# Reshaping a nanobody against a bacterial VOC family protein

The surface this nanobody covered on its target, a bacterial VOC family protein, combined strands rich in aromatic and charged side chains with a nearby loop and helix. Every structure and outcome here came from computation, with no binding measured.

Target sequence: MAGQPIGKLDHIGIAVNSLAEARAFWENTMGARFMYEWENPAAGYKLVELELAGLTVELLEPLGENSFLRRFIDKHGEGMHHMTFALPDVKGKAAELKARGVRVVDEHEFSPTSYECFISPRSSHGVLIQLGSGYPTLANAAEWAKAPGKPQAE

Starting nanobody: QVQLVESGGGLVQAGGSLRLSCTASGYSLEFFILAWYRQAPGKERELVAAIDSDGDTAYADSVKGRFTISRDNTKNTVSLQMDSLKPEDTAVYYCNALVVPRSSFESLNFWGQGTQVTVSS

Co-folded model of the target and the binder:
Amino acid sequence: MAGQPIGKLDHIGIAVNSLAEARAFWENTMGARFMYEWENPAAGYKLVELELAGLTVELLEPLGENSFLRRFIDKHGEGMHHMTFALPDVKGKAAELKARGVRVVDEHEFSPTSYECFISPRSSHGVLIQLGSGYPTLANAAEWAKAPGKPQAE
Amino acid sequence: QVQLVESGGGLVQAGGSLRLSCTASGYSLEFFILAWYRQAPGKERELVAAIDSDGDTAYADSVKGRFTISRDNTKNTVSLQMDSLKPEDTAVYYCNALVVPRSSFESLNFWGQGTQVTVSS
């Protein structure tokens, strides 16, 4: 019976009402360094990634009234939304966990090498746990670097 | 607004050297995988060299031993030293900065406008 271990803690996600206010606290008070920002209105959020003491702190603000983050904040207030572990084979780990009776939800395959899933808080004492694989490396950077638009001015 | 600006291209004779430089404004490049790509007329854009945030590097076989990628996070630059240039190295060279946001698995990457390198025989 072979099971891969859970890998590195990759980041923690924190649901906030305002990225601007949360950034002021995390950057100015806690000393976190800005990495980048990104928006996904279709998925209902915008985010900022910050580096603090070797950990990525992901701040998430809901976009739209139907955002899952709006529902989270309405129910629980601002706070820790999830923690994320990276490992090489999330799809295989998800199958193993389900066989053991763990509630695995929201499985997504983005490519043959990029996969995510979540462990429901029902199985984890209230903690939403994300598992992810297939983040960029030197070996696959070219696959990720495809431009959706024109690569040069015409 | 993030802009990547390449410089250092030009015309050089075979066997010569050029150093390309790419400087970013708007974002710190520290947390990105940085790369140089090239595209010759009628060909697909191809990876030439890449360097990750830890400083590890990778090179296309066709340039290994002749080209060296480096980064200077304090100057927010990535550079490509090109030695022993050949006519087949003629192309437009583009710098690229890449990261994938942790929660989305969609790439966030930035491209320069490109700089022409022409190697005459």

Numbering runs sequentially along each chain, without an antibody scheme. All swaps were in the binder, and each mutant was built on and compared with the best design so far, called the reference.

## 1. L34M, F105G, E106Y

These swaps were predicted to stabilize the complex and became the reference. Binder Phe105 had nestled against target Phe110, Ser114, Glu116, Tyr135 and Trp144, whereas glycine only grazed that area. Tyr106, like the glutamate before it, lay against target Trp38, perhaps a better partner for a ring. Position 34 had no lasting contact either way. The binder shifted, and no single swap could be credited.

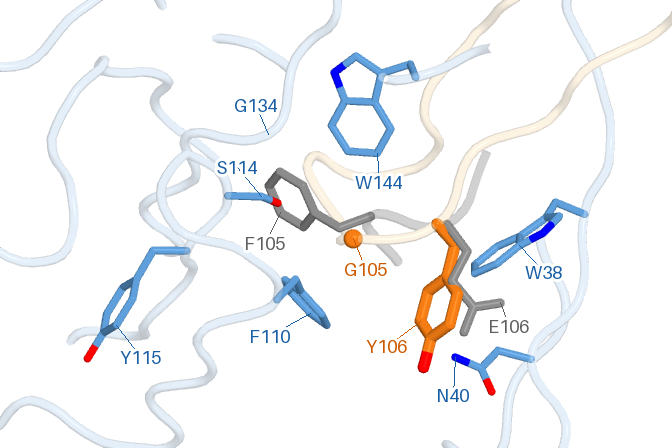
F105G and E106Y near target Trp38, Phe110 and Trp144, with old side chains gray, new ones orange and target residues blue. In every panel, a dashed line is a polar contact in that particular model; the text goes by what most predictions agree on, which may be fewer bonds.

## 2. E30T, P101Y, S103V

The predicted effect on binding was strongly negative. Binder Thr30 reduced a salt bridge with target Arg33 to a hydrogen bond. Val103, lacking serine's hydroxyl, lost its bond to target Tyr135, while Tyr101 left target Tyr36 for Tyr45 and Leu47. The weakened polar pairing may have outweighed those gains as the binder moved.

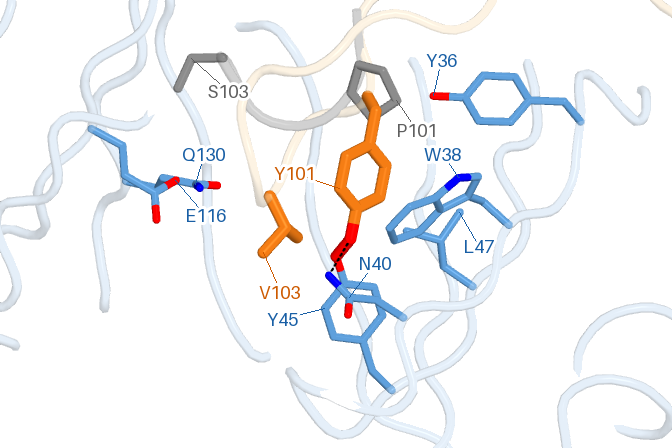
S103V and P101Y near target Trp38, Tyr45 and Leu47, with the old binder laid onto the new pose.

## 3. F31L, T57I, S107F

Predicted binding deteriorated sharply, and no reliable placement emerged. Binder Phe31 had rested on target Arg33, Met35 and Glu51, Ser107 had hydrogen-bonded to the backbone of target Trp144, and Thr57 had only brushed target Leu138. Losing the ring or the hydroxyl could have been responsible.

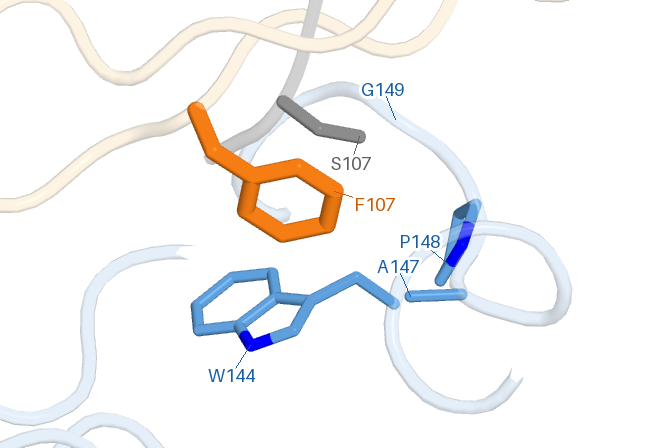
S107F beside target Trp144, Ala147 and Pro148.

## 4. Y27L, P101V

This pair stabilized the modelled complex and was carried forward. Binder Leu27 gave up tyrosine's contacts with target Phe34 and Tyr36, and Val101 kept only target Trp38. Those losses did not explain the gain. Removing proline may have freed CDR3, since binder Arg102 regained a salt bridge with target Asp10.

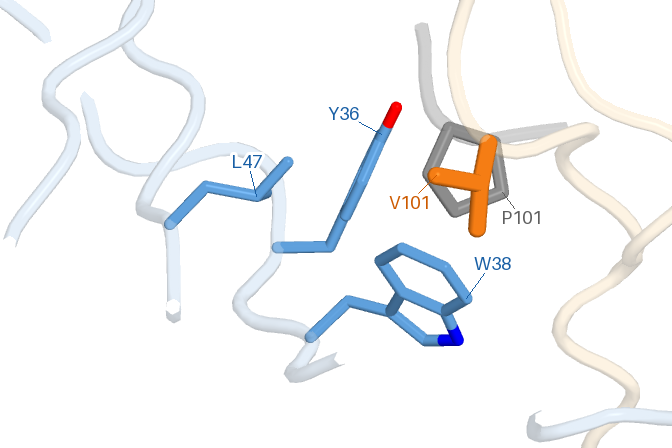
P101V beside target Tyr36, Trp38 and Leu47.

## 5. F32L, I51V

The computed effect on binding was negative. Binder Leu32 lost phenylalanine's light touch on target Met35, while position 51 still skimmed target Leu138. Such small changes explained little, although binder Arg102 and Ser103 also lost hydrogen bonds to the target.

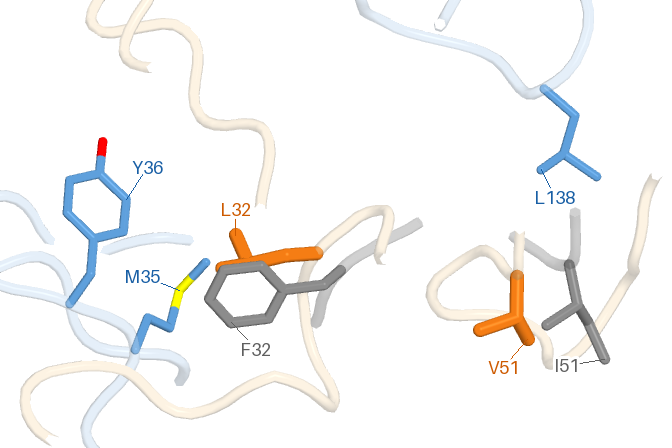
I51V and F32L with target Met35, Tyr36 and Leu138.

## 6. T57L, L98F, L108P

Predicted binding deteriorated with this trio. Binder Phe98 traded target Ala141 for Pro136, Pro108 kept target Trp38 but lost Tyr36, and position 57 remained peripheral. The binder shifted and its Val100 left target Pro136 and Trp144, suggesting crowding by the new ring.

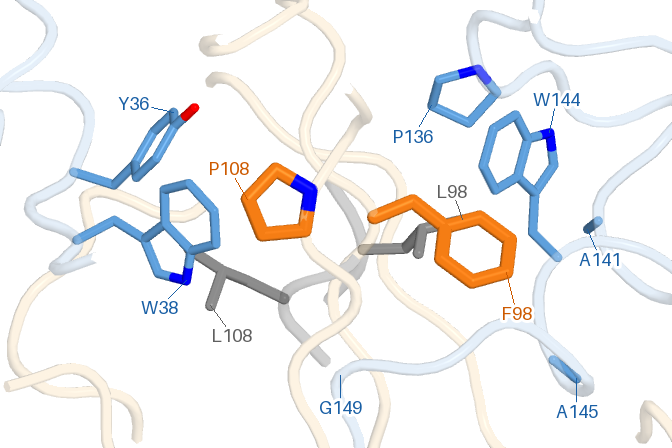
L98F and L108P among target Trp38, Pro136 and Trp144.

## 7. F31N, I33Y, S107F

These swaps were predicted to destabilize the complex severely, leaving no trustworthy arrangement. They removed binder Phe31's ring, enlarged Ile33 where it met target Pro136, Thr137 and Ala141, and eliminated the Ser107 hydroxyl near the backbone of target Trp144 and Ala147. As in mutant 3, positions 31 and 107 changed together, so their effects could not be separated.

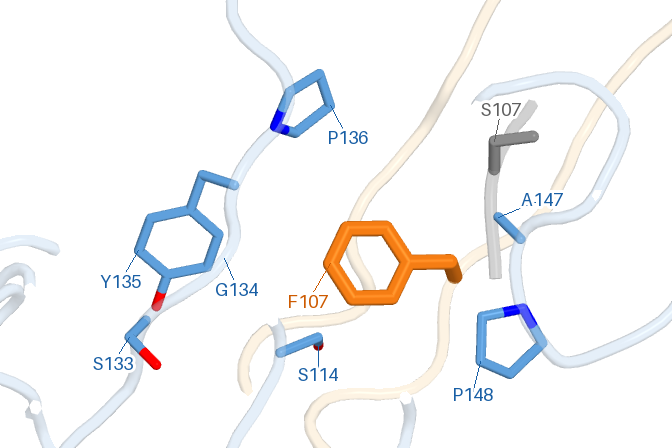
S107F near target Tyr135, Ala147 and Pro148.

## 8. L98W, S104P, G105R

The modelled effect on binding was negative. Binder Arg105 replaced a loosely touching glycine and formed a salt bridge with target Asp10, while Pro104 settled against target Tyr45 and Phe110. However, Trp98 lost target Ala141, and binder Val100 again left target Trp144 as the pose moved. A ring at 98 may have cost more than the new contacts repaid.

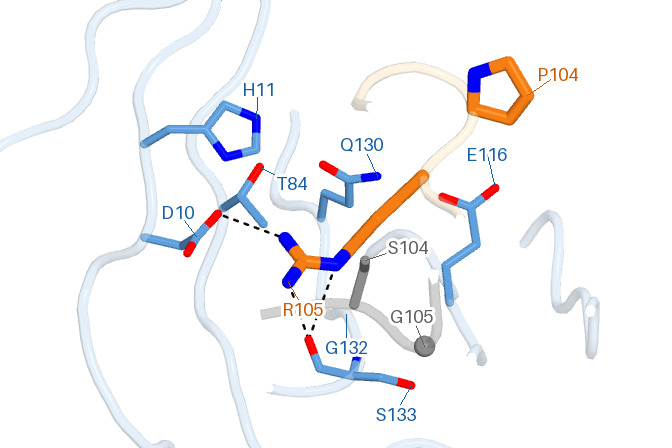
G105R and S104P near target Asp10, Glu116 and Gly132, with the old binder laid onto the new pose.

## 9. D56S, N109L

Predicted binding held roughly steady, and the reference was retained. Binder position 56 still brushed target Leu138. Leu109 stayed against target Ala145 but lost asparagine's hydrogen bonds to the backbone there, suggesting that they were dispensable or offset elsewhere.

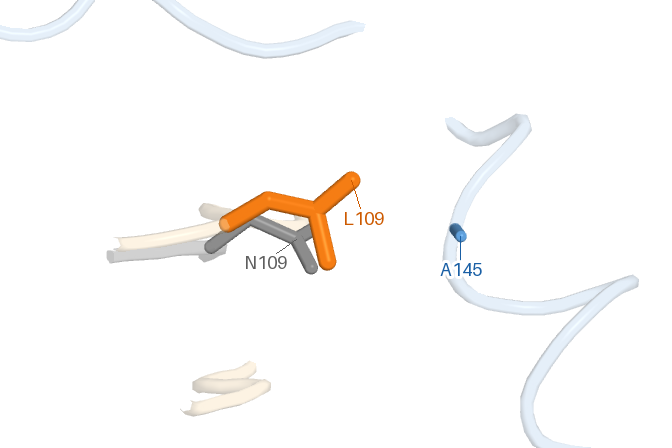
N109L beside target Ala145, with the old binder laid onto the new pose.

## 10. V101N, Y106P, N109S

This mutant stabilized the predicted complex and became the reference. Binder Asn101 exchanged valine's contact with target Trp38 for a hydrogen bond to Tyr36. Pro106 left target Trp38 and the Pro148 to Pro151 stretch for Phe110, while Ser109 released target Ala145. Proline may have steadied CDR3 in the shifted pose. Binder Gln1 and Gly26 gained backbone bonds to target Glu37, but those had also appeared in unsuccessful mutants.

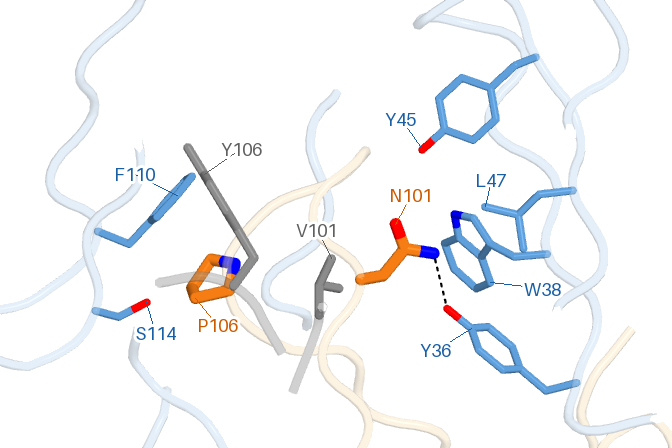
Y106P and V101N near target Tyr36, Trp38 and Phe110, with the old binder laid onto the new pose.

## 11. L27Y, P106S, L108M

The expected effect on binding was strongly negative. Binder Tyr27 added target Phe34 to leucine's contact with Tyr36, but the pose shifted and binder Gln1, Gly26 and Ser28 lost hydrogen bonds along that strand. Ser106 left target Phe110, while Met108 stayed on Trp38. The larger ring may have pushed CDR1 out of place.

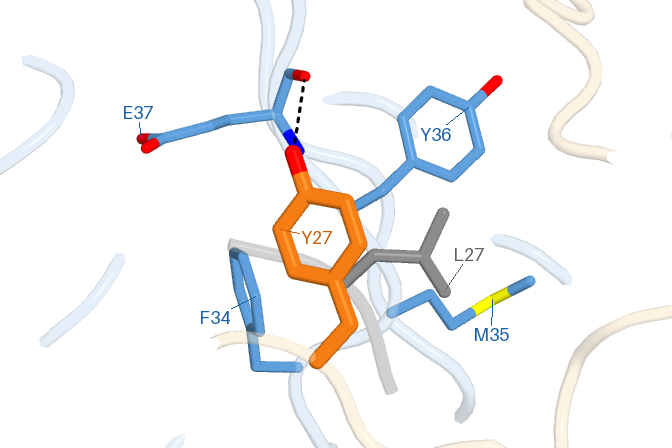
L27Y beside target Phe34, Tyr36 and Glu37.

## 12. I51N, P106N, F110E

Computed binding deteriorated here. Binder Asn106 lost proline's contact with target Phe110. At the binder's own position 110, glutamate gave up packing against target Trp38 for a hydrogen bond to Tyr36. Position 51 stayed marginal. Polar groups probably substituted poorly for nonpolar contact with these rings.

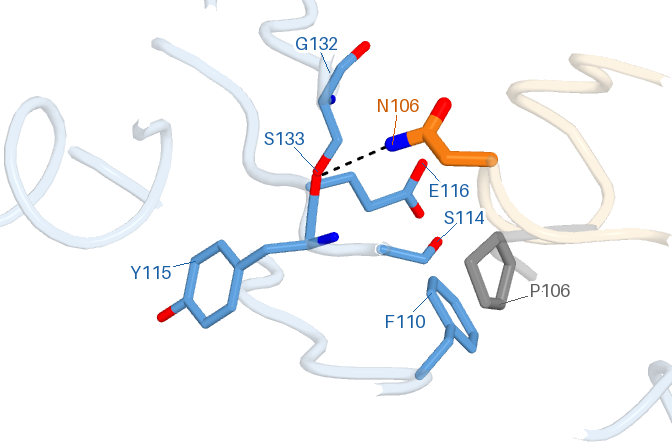
P106N near target Phe110, Ser114 and Glu116.

## 13. F32V, N101R, S103G

These swaps were predicted to destabilize the complex. Binder Val32 lost the contacts phenylalanine now made with target Met35 and Tyr36. Arg101 traded the hydrogen bond to target Tyr36 for a salt bridge with Glu58, and Gly103 left target Tyr45 to bond with Gln130. The new charge pair apparently could not repay the lost packing.

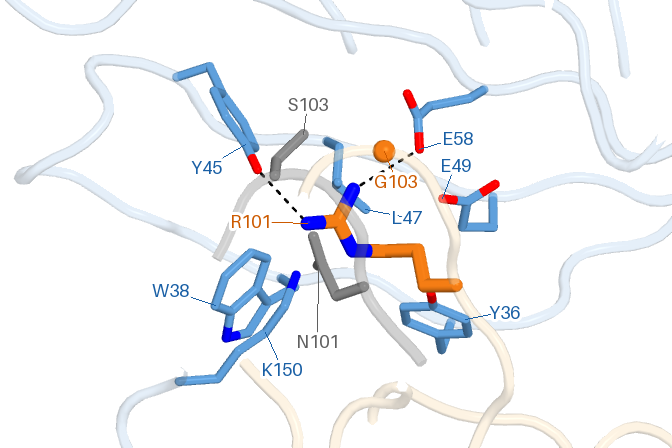
N101R and S103G among target Tyr36, Tyr45 and Glu58.

## 14. F31I, D52M

The predicted effect on binding was strongly negative. Binder Ile31 kept target Met35 but lost Arg33 and Glu51, while Met52 lay against target Leu138 as aspartate had. The binder moved and neighboring CDR1 contacts fell away, suggesting that a branched side chain could not replace the broad ring.

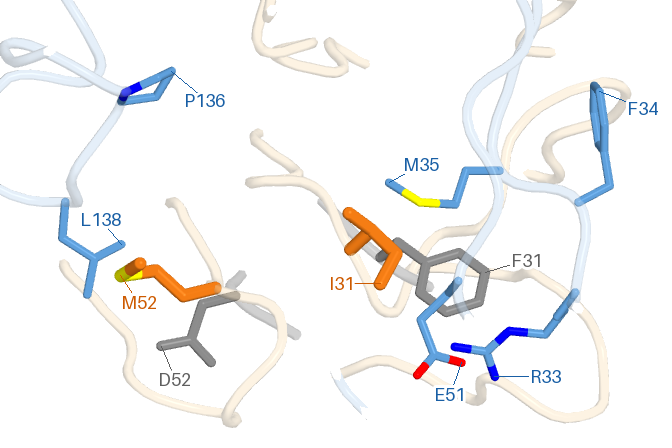
F31I and D52M with target Arg33, Met35, Glu51 and Leu138.

## 15. G26Q, S109T, F110R

Modelled binding deteriorated with these swaps. Binder Gln26 touched target Glu37 but lost glycine's backbone bond to it, as did Gln1. Binder Arg110 abandoned target Trp38, and Thr109 lost serine's faint contacts. Either the disturbed backbone pairing or the missing ring could have mattered.

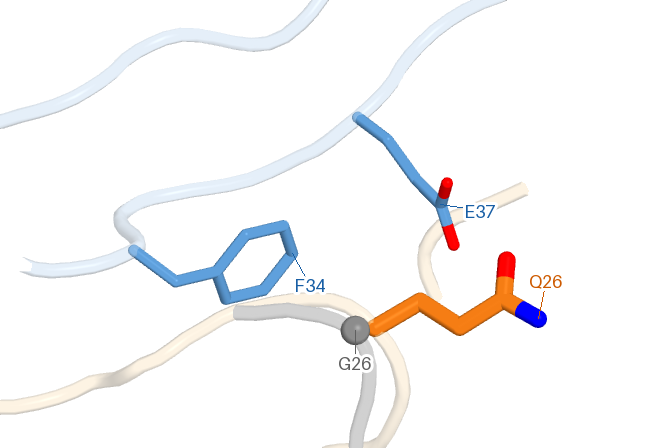
G26Q beside target Phe34 and Glu37.

## The overall best design

Mutant 10 was predicted to bind far better than the starting nanobody, with a confidently modelled interface. Accumulating mutants 1, 4 and 10, it carried Y27L, L34M, P101N, F105G, E106P and N109S.

Final nanobody: QVQLVESGGGLVQAGGSLRLSCTASGLSLEFFIMAWYRQAPGKERELVAAIDSDGDTAYADSVKGRFTISRDNTKNTVSLQMDSLKPEDTAVYYCNALVVNRSSGPSLSFWGQGTQVTVSS

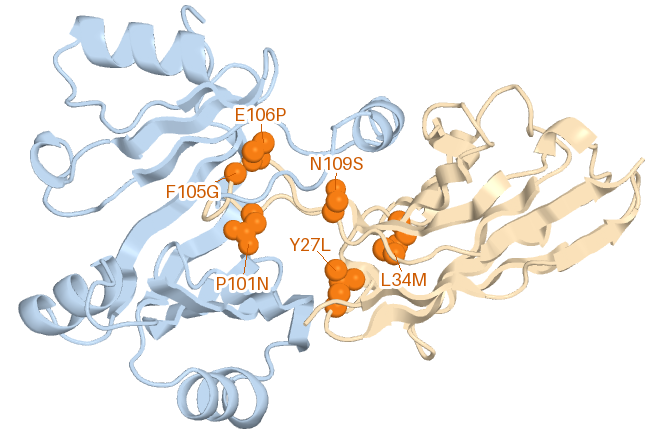
The final complex, with the target pale blue, the binder pale orange and side chains differing from the start as orange spheres.

## What this target wanted

Because swaps always came in groups, each preference remains an inference. Along the target strand from Arg33 to Glu37, the predictions favored a close-fitting CDR1: Gly26 for backbone pairing, leucine at 27, an acidic Glu30 opposite target Arg33, and aromatic rings at 31 and 32. Every mutant replacing binder Phe31 fared far worse.

Around target Pro136 and Trp144, they favored aliphatic binder residues at 33, 98 and 100, with a small serine at 107. Binder Asn101 and Ser103 supplied hydrogen bonds to target Tyr36 and Tyr45, while Arg102 paired with target Glu116. Binder Pro106 offered a nonpolar surface to target Phe110, as binder Leu108 and Phe110 did to target Trp38.

The predictions disfavored rings at binder positions 98 and 107, long or bulky side chains at 101, polar replacements for Pro106 and charges at 110. New contacts were a poor guide when established packing was lost alongside them.